# Shaping a minibinder for the UPF0102 protein FHR99_001325

The starting design is a 72-residue minibinder that rests its strands and neighboring loops against UPF0102 protein FHR99_001325, from Gammaproteobacteria. All structures and effects described here are computed predictions, and real binding may differ.

Target sequence: MRRKATAANRTQFGNFVEEQTCRWLTQQGVHILERNFRCRSGEIDIIGRHRGFLVFIEVRFRRSNRYGGAAASVDARKQLKLAKAAQFFLLRHRALQNAACRFDVIAVSGKNVQPGSDQLEFDWHRAAFSLDDISHAF

Starting design: SNEFVPYFYNINGRSFIAMVFRLGPDRLRVIELLVDDDANEDDDFEDYVTVSSFDEDMTEEELLERVRRAAQ

The target's Phe13, Phe16 and Phe61 form an aromatic patch, which the binder covers with Pro6, Phe8, Ile17, Met19 and Phe45. Nearby, binder Asp36 makes a salt bridge with target Arg63, and binder Asp44 pairs with target Arg60 and Lys78.

Each step makes substitutions in the parent sequence, meaning the best binder design so far, and is compared with it.

## Step 1: F21Y

Problem: What does adding a hydroxyl group with F21Y do on the binder's second strand?

Solution: Computed binding goes up sharply, and F21Y enters the parent sequence. Phe21 has no lasting contact with the target, and Tyr21 only grazes target Gln12, but the whole binder shifts. Its Phe4 reaches target Phe13 and Phe16, and its Gly13 backbone hydrogen bonds to target Arg63, while its Glu32 leaves target Thr11 and Gln12. The gain may owe more to this repositioning than to the tyrosine's own contact.

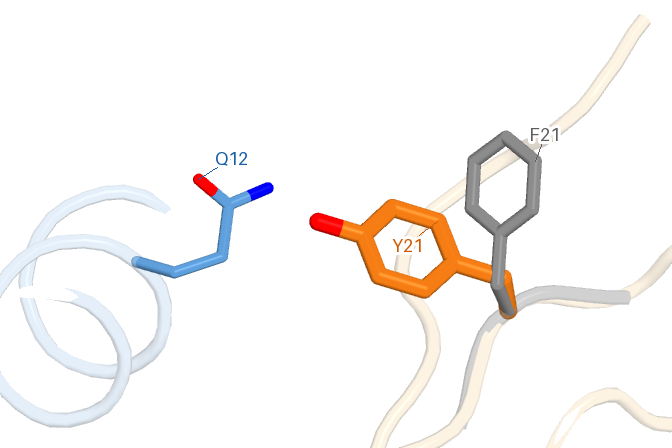
F21Y near target Gln12, with the old binder laid onto the new pose, the old side chain gray, the new one orange and the target's residues blue. Here and below, any dashes link polar atoms that lie close in one sampled model; some don't hold up in repeat predictions, and the text doesn't count them.

## Step 2: Y21K

Problem: How does a flexible, charged side chain fare at the same position, with Y21K?

Solution: Computed binding holds about level, and the parent sequence keeps Tyr21. Lysine gives up the light touch on target Gln12 and finds no regular partner, which suggests that this contact contributes little.

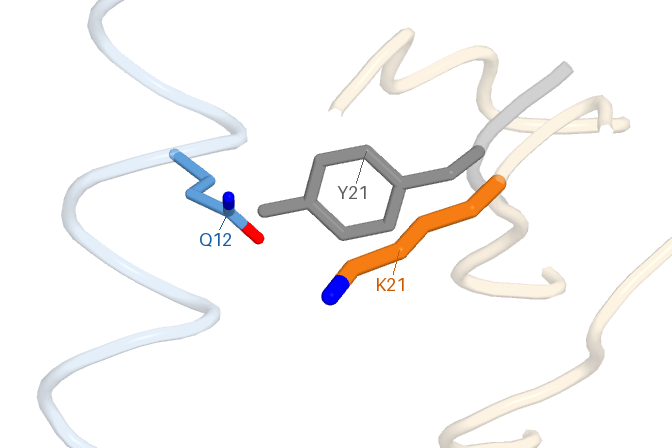
Y21K beside target Gln12.

## Step 3: Y7A and E32M

Problem: What happens when Y7A on the first strand is combined with E32M on the third?

Solution: The pair sends computed binding down and is dropped. In the parent sequence, Tyr7 lies against target Asp118, while Glu32 touches target Ala5 and hydrogen bonds to target Asn9. Neither replacement maintains a contact, and the binder adopts a different pose. Either substitution, or both, could be responsible.

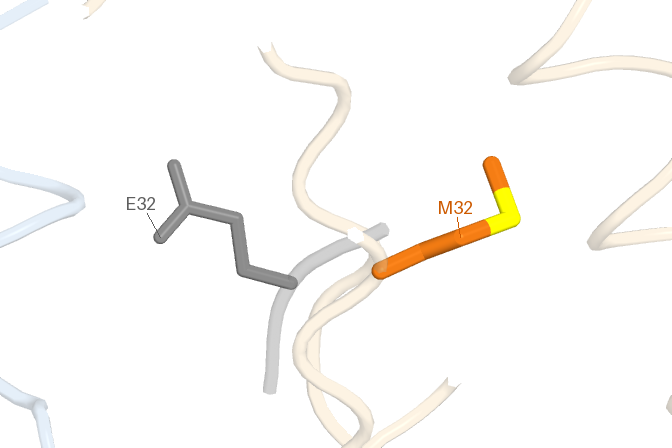
E32M, with the old binder laid onto the new pose and no target residue near enough to draw.

## Step 4: V5R

Problem: What comes of placing a positive charge in the binder's opening loop with V5R?

Solution: Computed binding goes down steeply, so Val5 stays. Arginine preserves valine's contact with target Asp118 and adds a salt bridge to it. However, the pose shifts. Binder Tyr7 and Phe8 gain contacts along that target loop, while binder Phe4 leaves target Phe13 and Phe16, and binder Gly13 loses its bond to target Arg63. The new charge pair seems a poor trade for coverage of the aromatic patch.

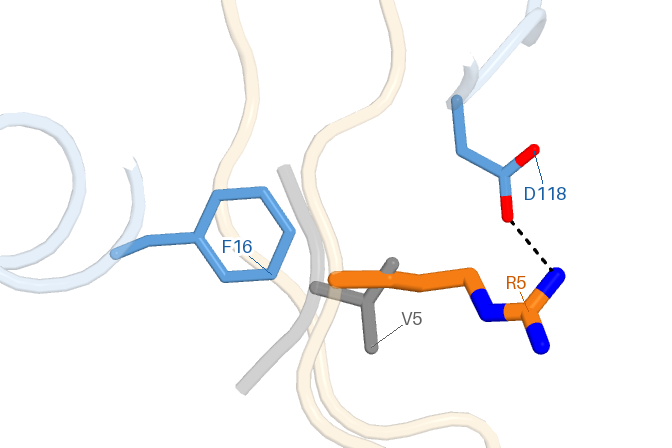
V5R with target Phe16 and Asp118.

## Step 5: L34R

Problem: How does the third strand respond to L34R, which swaps a hydrophobic side chain for a basic one?

Solution: Computed binding goes down, and Leu34 remains. Leucine sits against target Ala5, whereas arginine merely brushes target Thr6. Binder Gly13, Asp36 and Asp43 also lose backbone hydrogen bonds to target Arg63. A long, positive side chain may be awkward beside this arginine-rich surface.

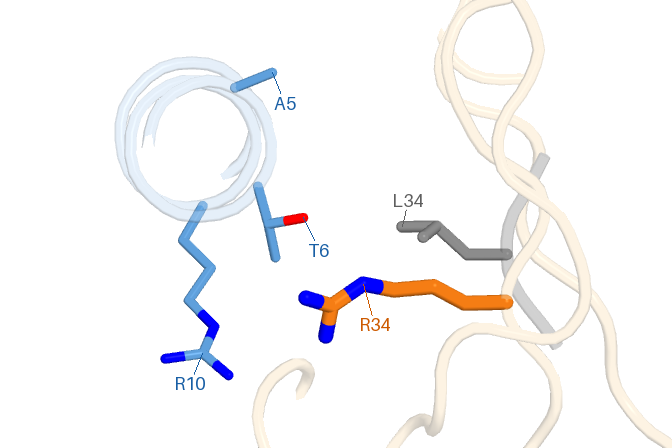
L34R among target Ala5, Thr6 and Arg10.

## Step 6: Y7L

Problem: What follows when Y7L replaces a ring on the first strand with a branched side chain?

Solution: Up goes computed binding, and Y7L joins the parent sequence. Like tyrosine, Leu7 contacts target Asp118, but it also meets target Gly116. Next door, binder Phe8 gains a backbone-to-backbone hydrogen bond with that glycine and a contact with that aspartate. Leucine probably lets the strand settle closer to the target loop.

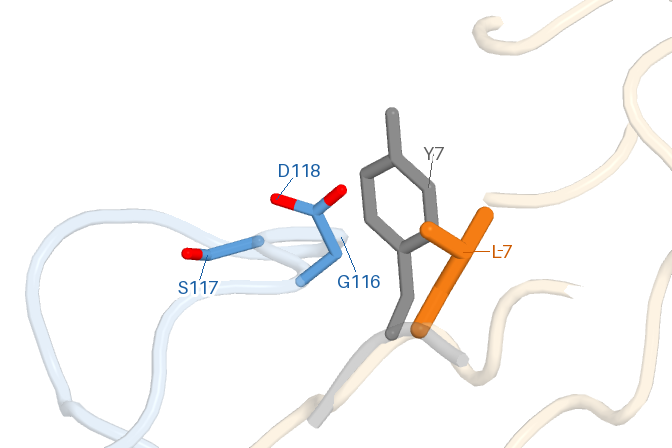
Y7L alongside target Gly116, Ser117 and Asp118.

## Step 7: I31E and D43G

Problem: What is the effect of adding an acid to the third strand with I31E while removing one from a loop with D43G?

Solution: Together they move computed binding up, and both are carried forward. Where Ile31 only skims target Asn9, Glu31 hydrogen bonds to it. Gly43 retains the aspartate's backbone pairing with target Arg63 and adds a backbone hydrogen bond to target Arg62, perhaps through glycine's flexibility.

Elsewhere, binder Glu32 engages target Thr6, although binder Phe45 leaves target Ala5 and binder Thr50 loses a side-chain bond to target Arg3. The credit cannot be assigned to either substitution alone.

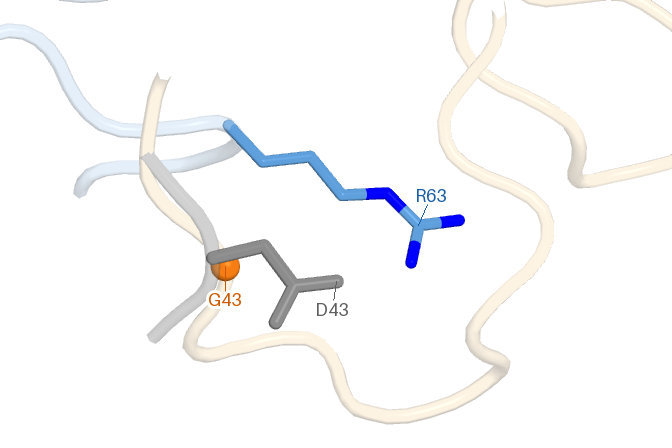
D43G next to target Arg63.

## Step 8: T50V

Problem: What does exchanging a hydroxyl for a methyl group with T50V do on the fourth strand?

Solution: Computed binding goes far down, and Thr50 is retained. Threonine pairs its backbone with that of target Arg3, but with valine the binder can no longer be placed reliably. Valine has the same backbone groups, so that bond alone does not explain the result. The site may need threonine's polarity.

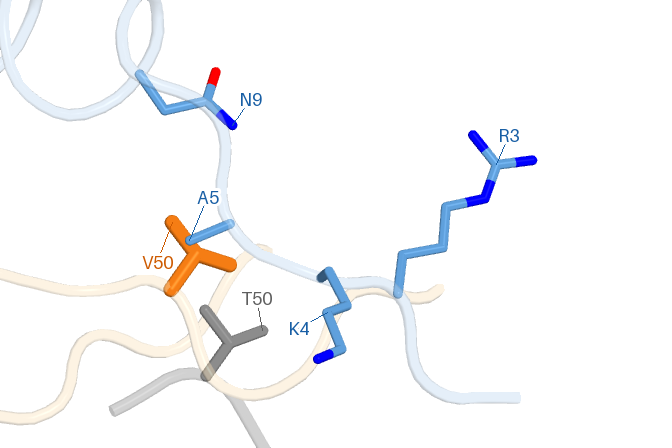
T50V with target Arg3, Lys4, Ala5 and Asn9.

## Step 9: F8Y

Problem: How does a hydroxyl added by F8Y suit the first strand?

Solution: This takes computed binding down, leaving Phe8 in place. Both rings nestle among target Phe13, Phe61, Gly110, Asp118 and Leu120, but tyrosine loses the backbone bond to target Gly116. Binder Val49 and Thr50 gain contacts with target Arg3 without making up the difference. The hydroxyl plausibly fits poorly in this largely hydrophobic pocket.

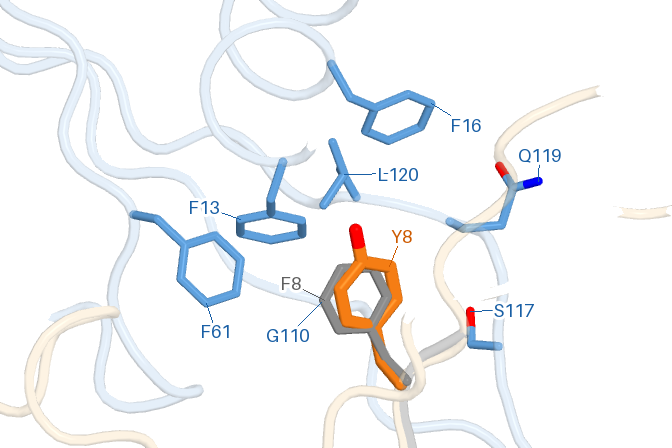
F8Y amid target residues including Phe13, Phe61, Gly110 and Leu120.

## Step 10: D38E

Problem: What changes when D38E lengthens an acidic loop residue by one carbon?

Solution: Computed binding goes down a long way, so the parent sequence keeps Asp38. Its backbone hydrogen bonds to target Arg63, whereas Glu38 has no stable contact and the binder sits differently. Since the charge is unchanged, the shorter aspartate may matter for the loop's shape.

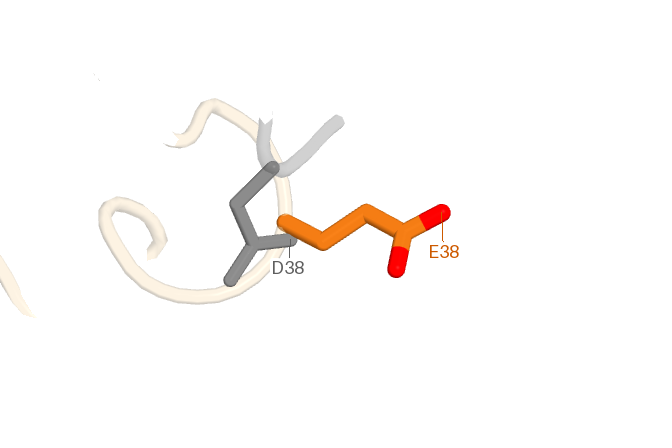
D38E, with the old binder superimposed on the new pose and no target residue within drawing distance.

## Step 11: F45Y

Problem: How does the loop before the fourth strand take to a more polar ring, with F45Y?

Solution: With tyrosine, computed binding goes down, and Phe45 stays. Either ring rests against target Arg10, Phe13 and Phe61, so the contacts leave the loss unexplained. One possibility is the cost of partly burying a hydroxyl.

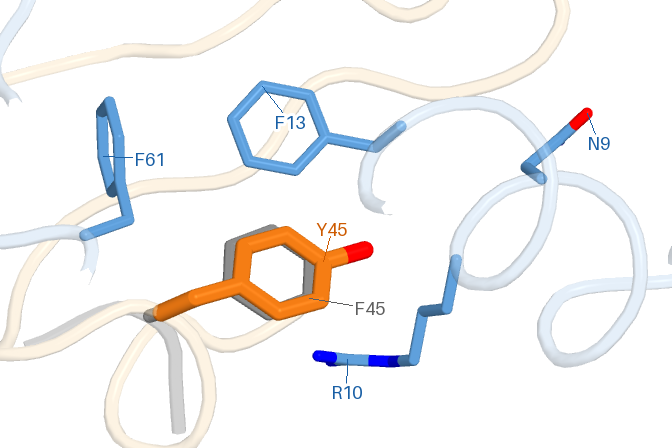
F45Y with target Asn9, Arg10, Phe13 and Phe61.

## Step 12: Y9F and S53D

Problem: What results from removing a hydroxyl with Y9F and introducing an acid with S53D?

Solution: Computed binding is essentially unchanged, and neither substitution is adopted. Binder Phe9 covers target Pro115 and Gly116 just as tyrosine does. Asp53 turns serine's faint contact with target Arg3 into a salt bridge, and binder Thr50 gains a hydrogen bond to that arginine's backbone. These bonds may do little more than replace interactions with water, or the substitutions may offset each other.

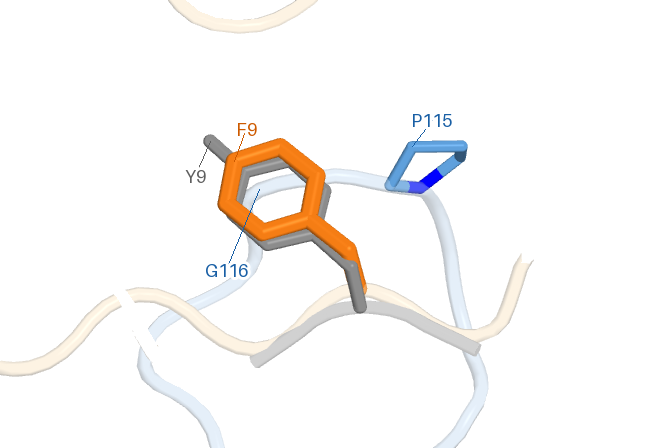
Y9F beside target Pro115 and Gly116.

## Step 13: L7Y and T50V

Problem: How does T50V behave alongside L7Y, which restores the original tyrosine?

Solution: Computed binding goes down heavily, and both are discarded. Tyr7 trades leucine's hold on target Gly116 and Asp118 for glancing contact with target Val113 and Gln114. Val50 touches target Ala5 instead of pairing with target Arg3.

As the pose shifts, binder Phe8 loses its backbone bond to target Ser117 and gains one to target Val113, while binder Pro6 leaves target Phe13. Steps 6 and 8 suggest that both substitutions may contribute.

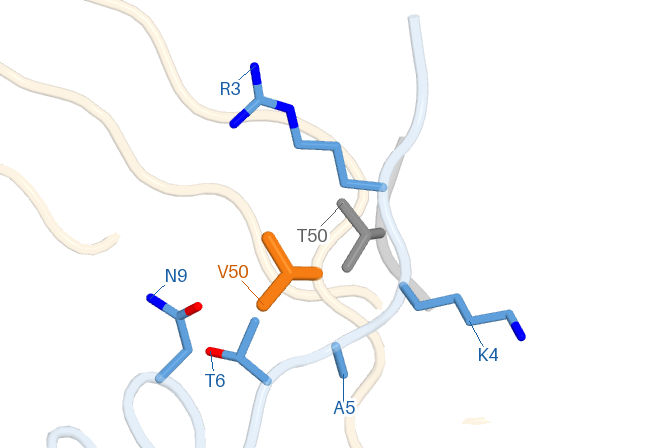
T50V near target Arg3, Lys4, Ala5, Thr6 and Asn9.

## Step 14: E31F

Problem: What happens when E31F puts an aromatic ring in place of an acid on the third strand?

Solution: The swap drives computed binding sharply down, and Glu31 remains. Its hydrogen bond to target Asn9 gives way to a marginal contact between the ring and target Gln12. Binder Glu32 loses target Thr6 and binder Phe8 loses target Asp118, though binder Phe45 and Val49 pick up contacts near the target's N terminus. A hydrogen-bonding side chain appears better suited here.

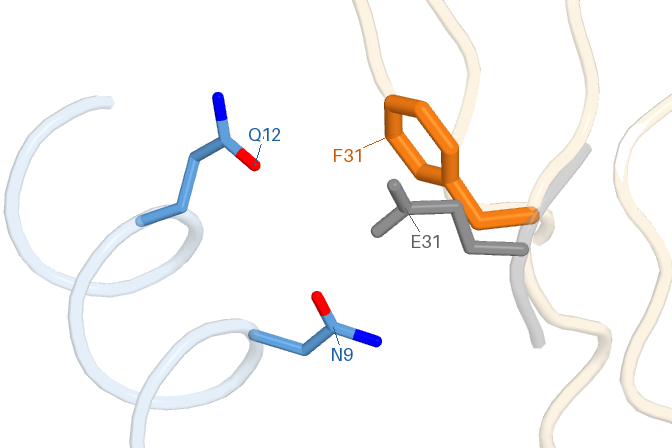
E31F with target Asn9 and Gln12.

## Step 15: D36K

Problem: What does reversing a charge on the third strand with D36K do?

Solution: Computed binding stays about the same, and the parent sequence keeps Asp36. Both side chains lie against target Arg63, although the variant loses binder Asp38's backbone bond to it. Asp36's original salt bridge is already absent from the parent sequence, which may explain the tolerance.

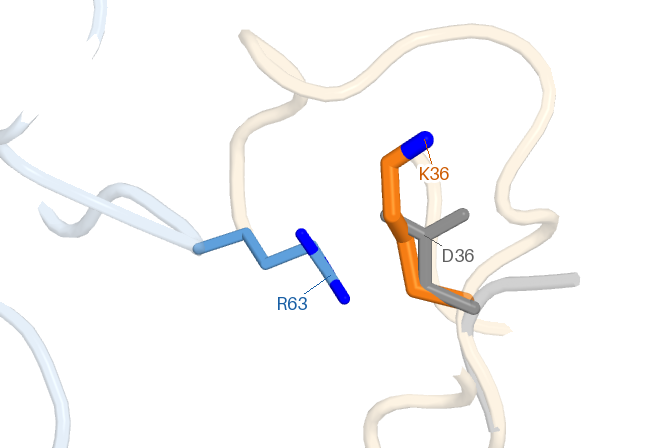
D36K next to target Arg63.

## Step 16: F45L

Problem: How does a smaller, nonaromatic hydrophobic side chain perform, with F45L?

Solution: Computed binding goes down markedly, and Phe45 is kept. Phenylalanine spans target Arg10, Phe13 and Phe61, while the leucine variant has no dependable predicted placement. Taken with F45Y, this suggests a preference for a flat ring without a polar tip.

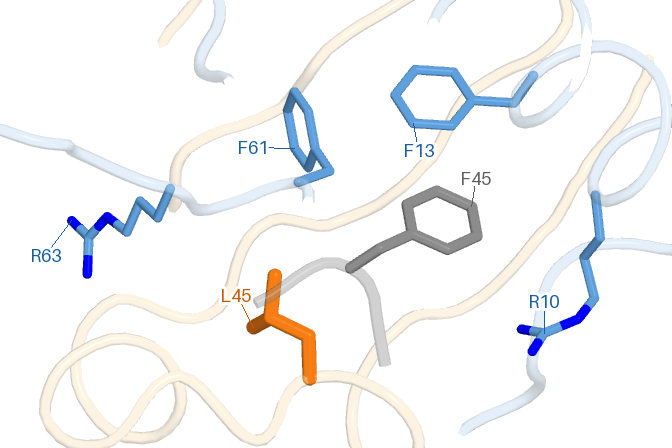
F45L, with the variant laid onto the earlier design's pose, near target Arg10, Phe13, Phe61 and Arg63.

## What this target wants from a binder

The best design carries Y7L, F21Y, I31E and D43G, and its computed binding is far above that of the start.

Final design: SNEFVPLFYNINGRSFIAMVYRLGPDRLRVEELLVDDDANEDGDFEDYVTVSSFDEDMTEEELLERVRRAAQ

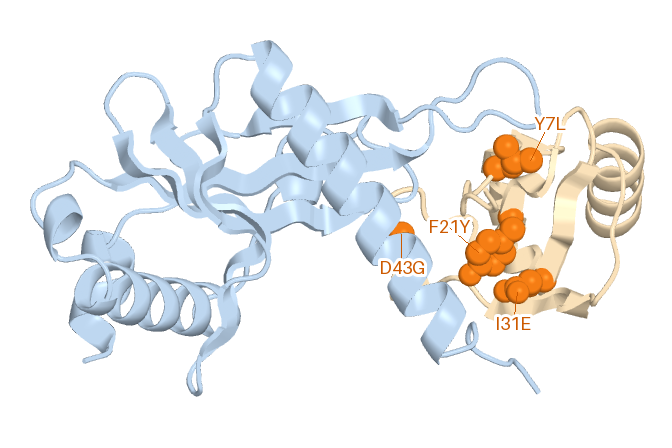
The final complex, with the target pale blue, the binder pale orange and side chains that differ from the start as orange spheres.

The predictions favor hydrophobic cover over target Phe13, Phe16 and Phe61, supplied by binder Phe4, Pro6, Phe8, Ile17, Met19 and Phe45. Binder positions 8 and 45 do best with phenylalanine among the residues tried. Beside them, binder Val5 and Leu7 suit the target loop around Gly116 and Asp118.

Around this core, the predictions favor well-placed hydrogen bonds. Binder Glu31 and Glu32 meet target Asn9, binder Thr50 pairs with target Arg3, and the binder loop containing Asp38 and Gly43 offers its backbone to target Arg62 and Arg63. Binder position 21 accepts tyrosine or lysine, with Tyr21 hydrogen bonding to target Gln12 in the final model. Binder positions 9, 36 and 53 appear more forgiving than the core.

In the binder, the predictions argue against arginine at 5 or 34, tyrosine at 8 or 45, leucine at 45, phenylalanine at 31, glutamate at 38 and valine at 50. They favor preserving the aromatic core and backbone pairing over simply adding salt bridges.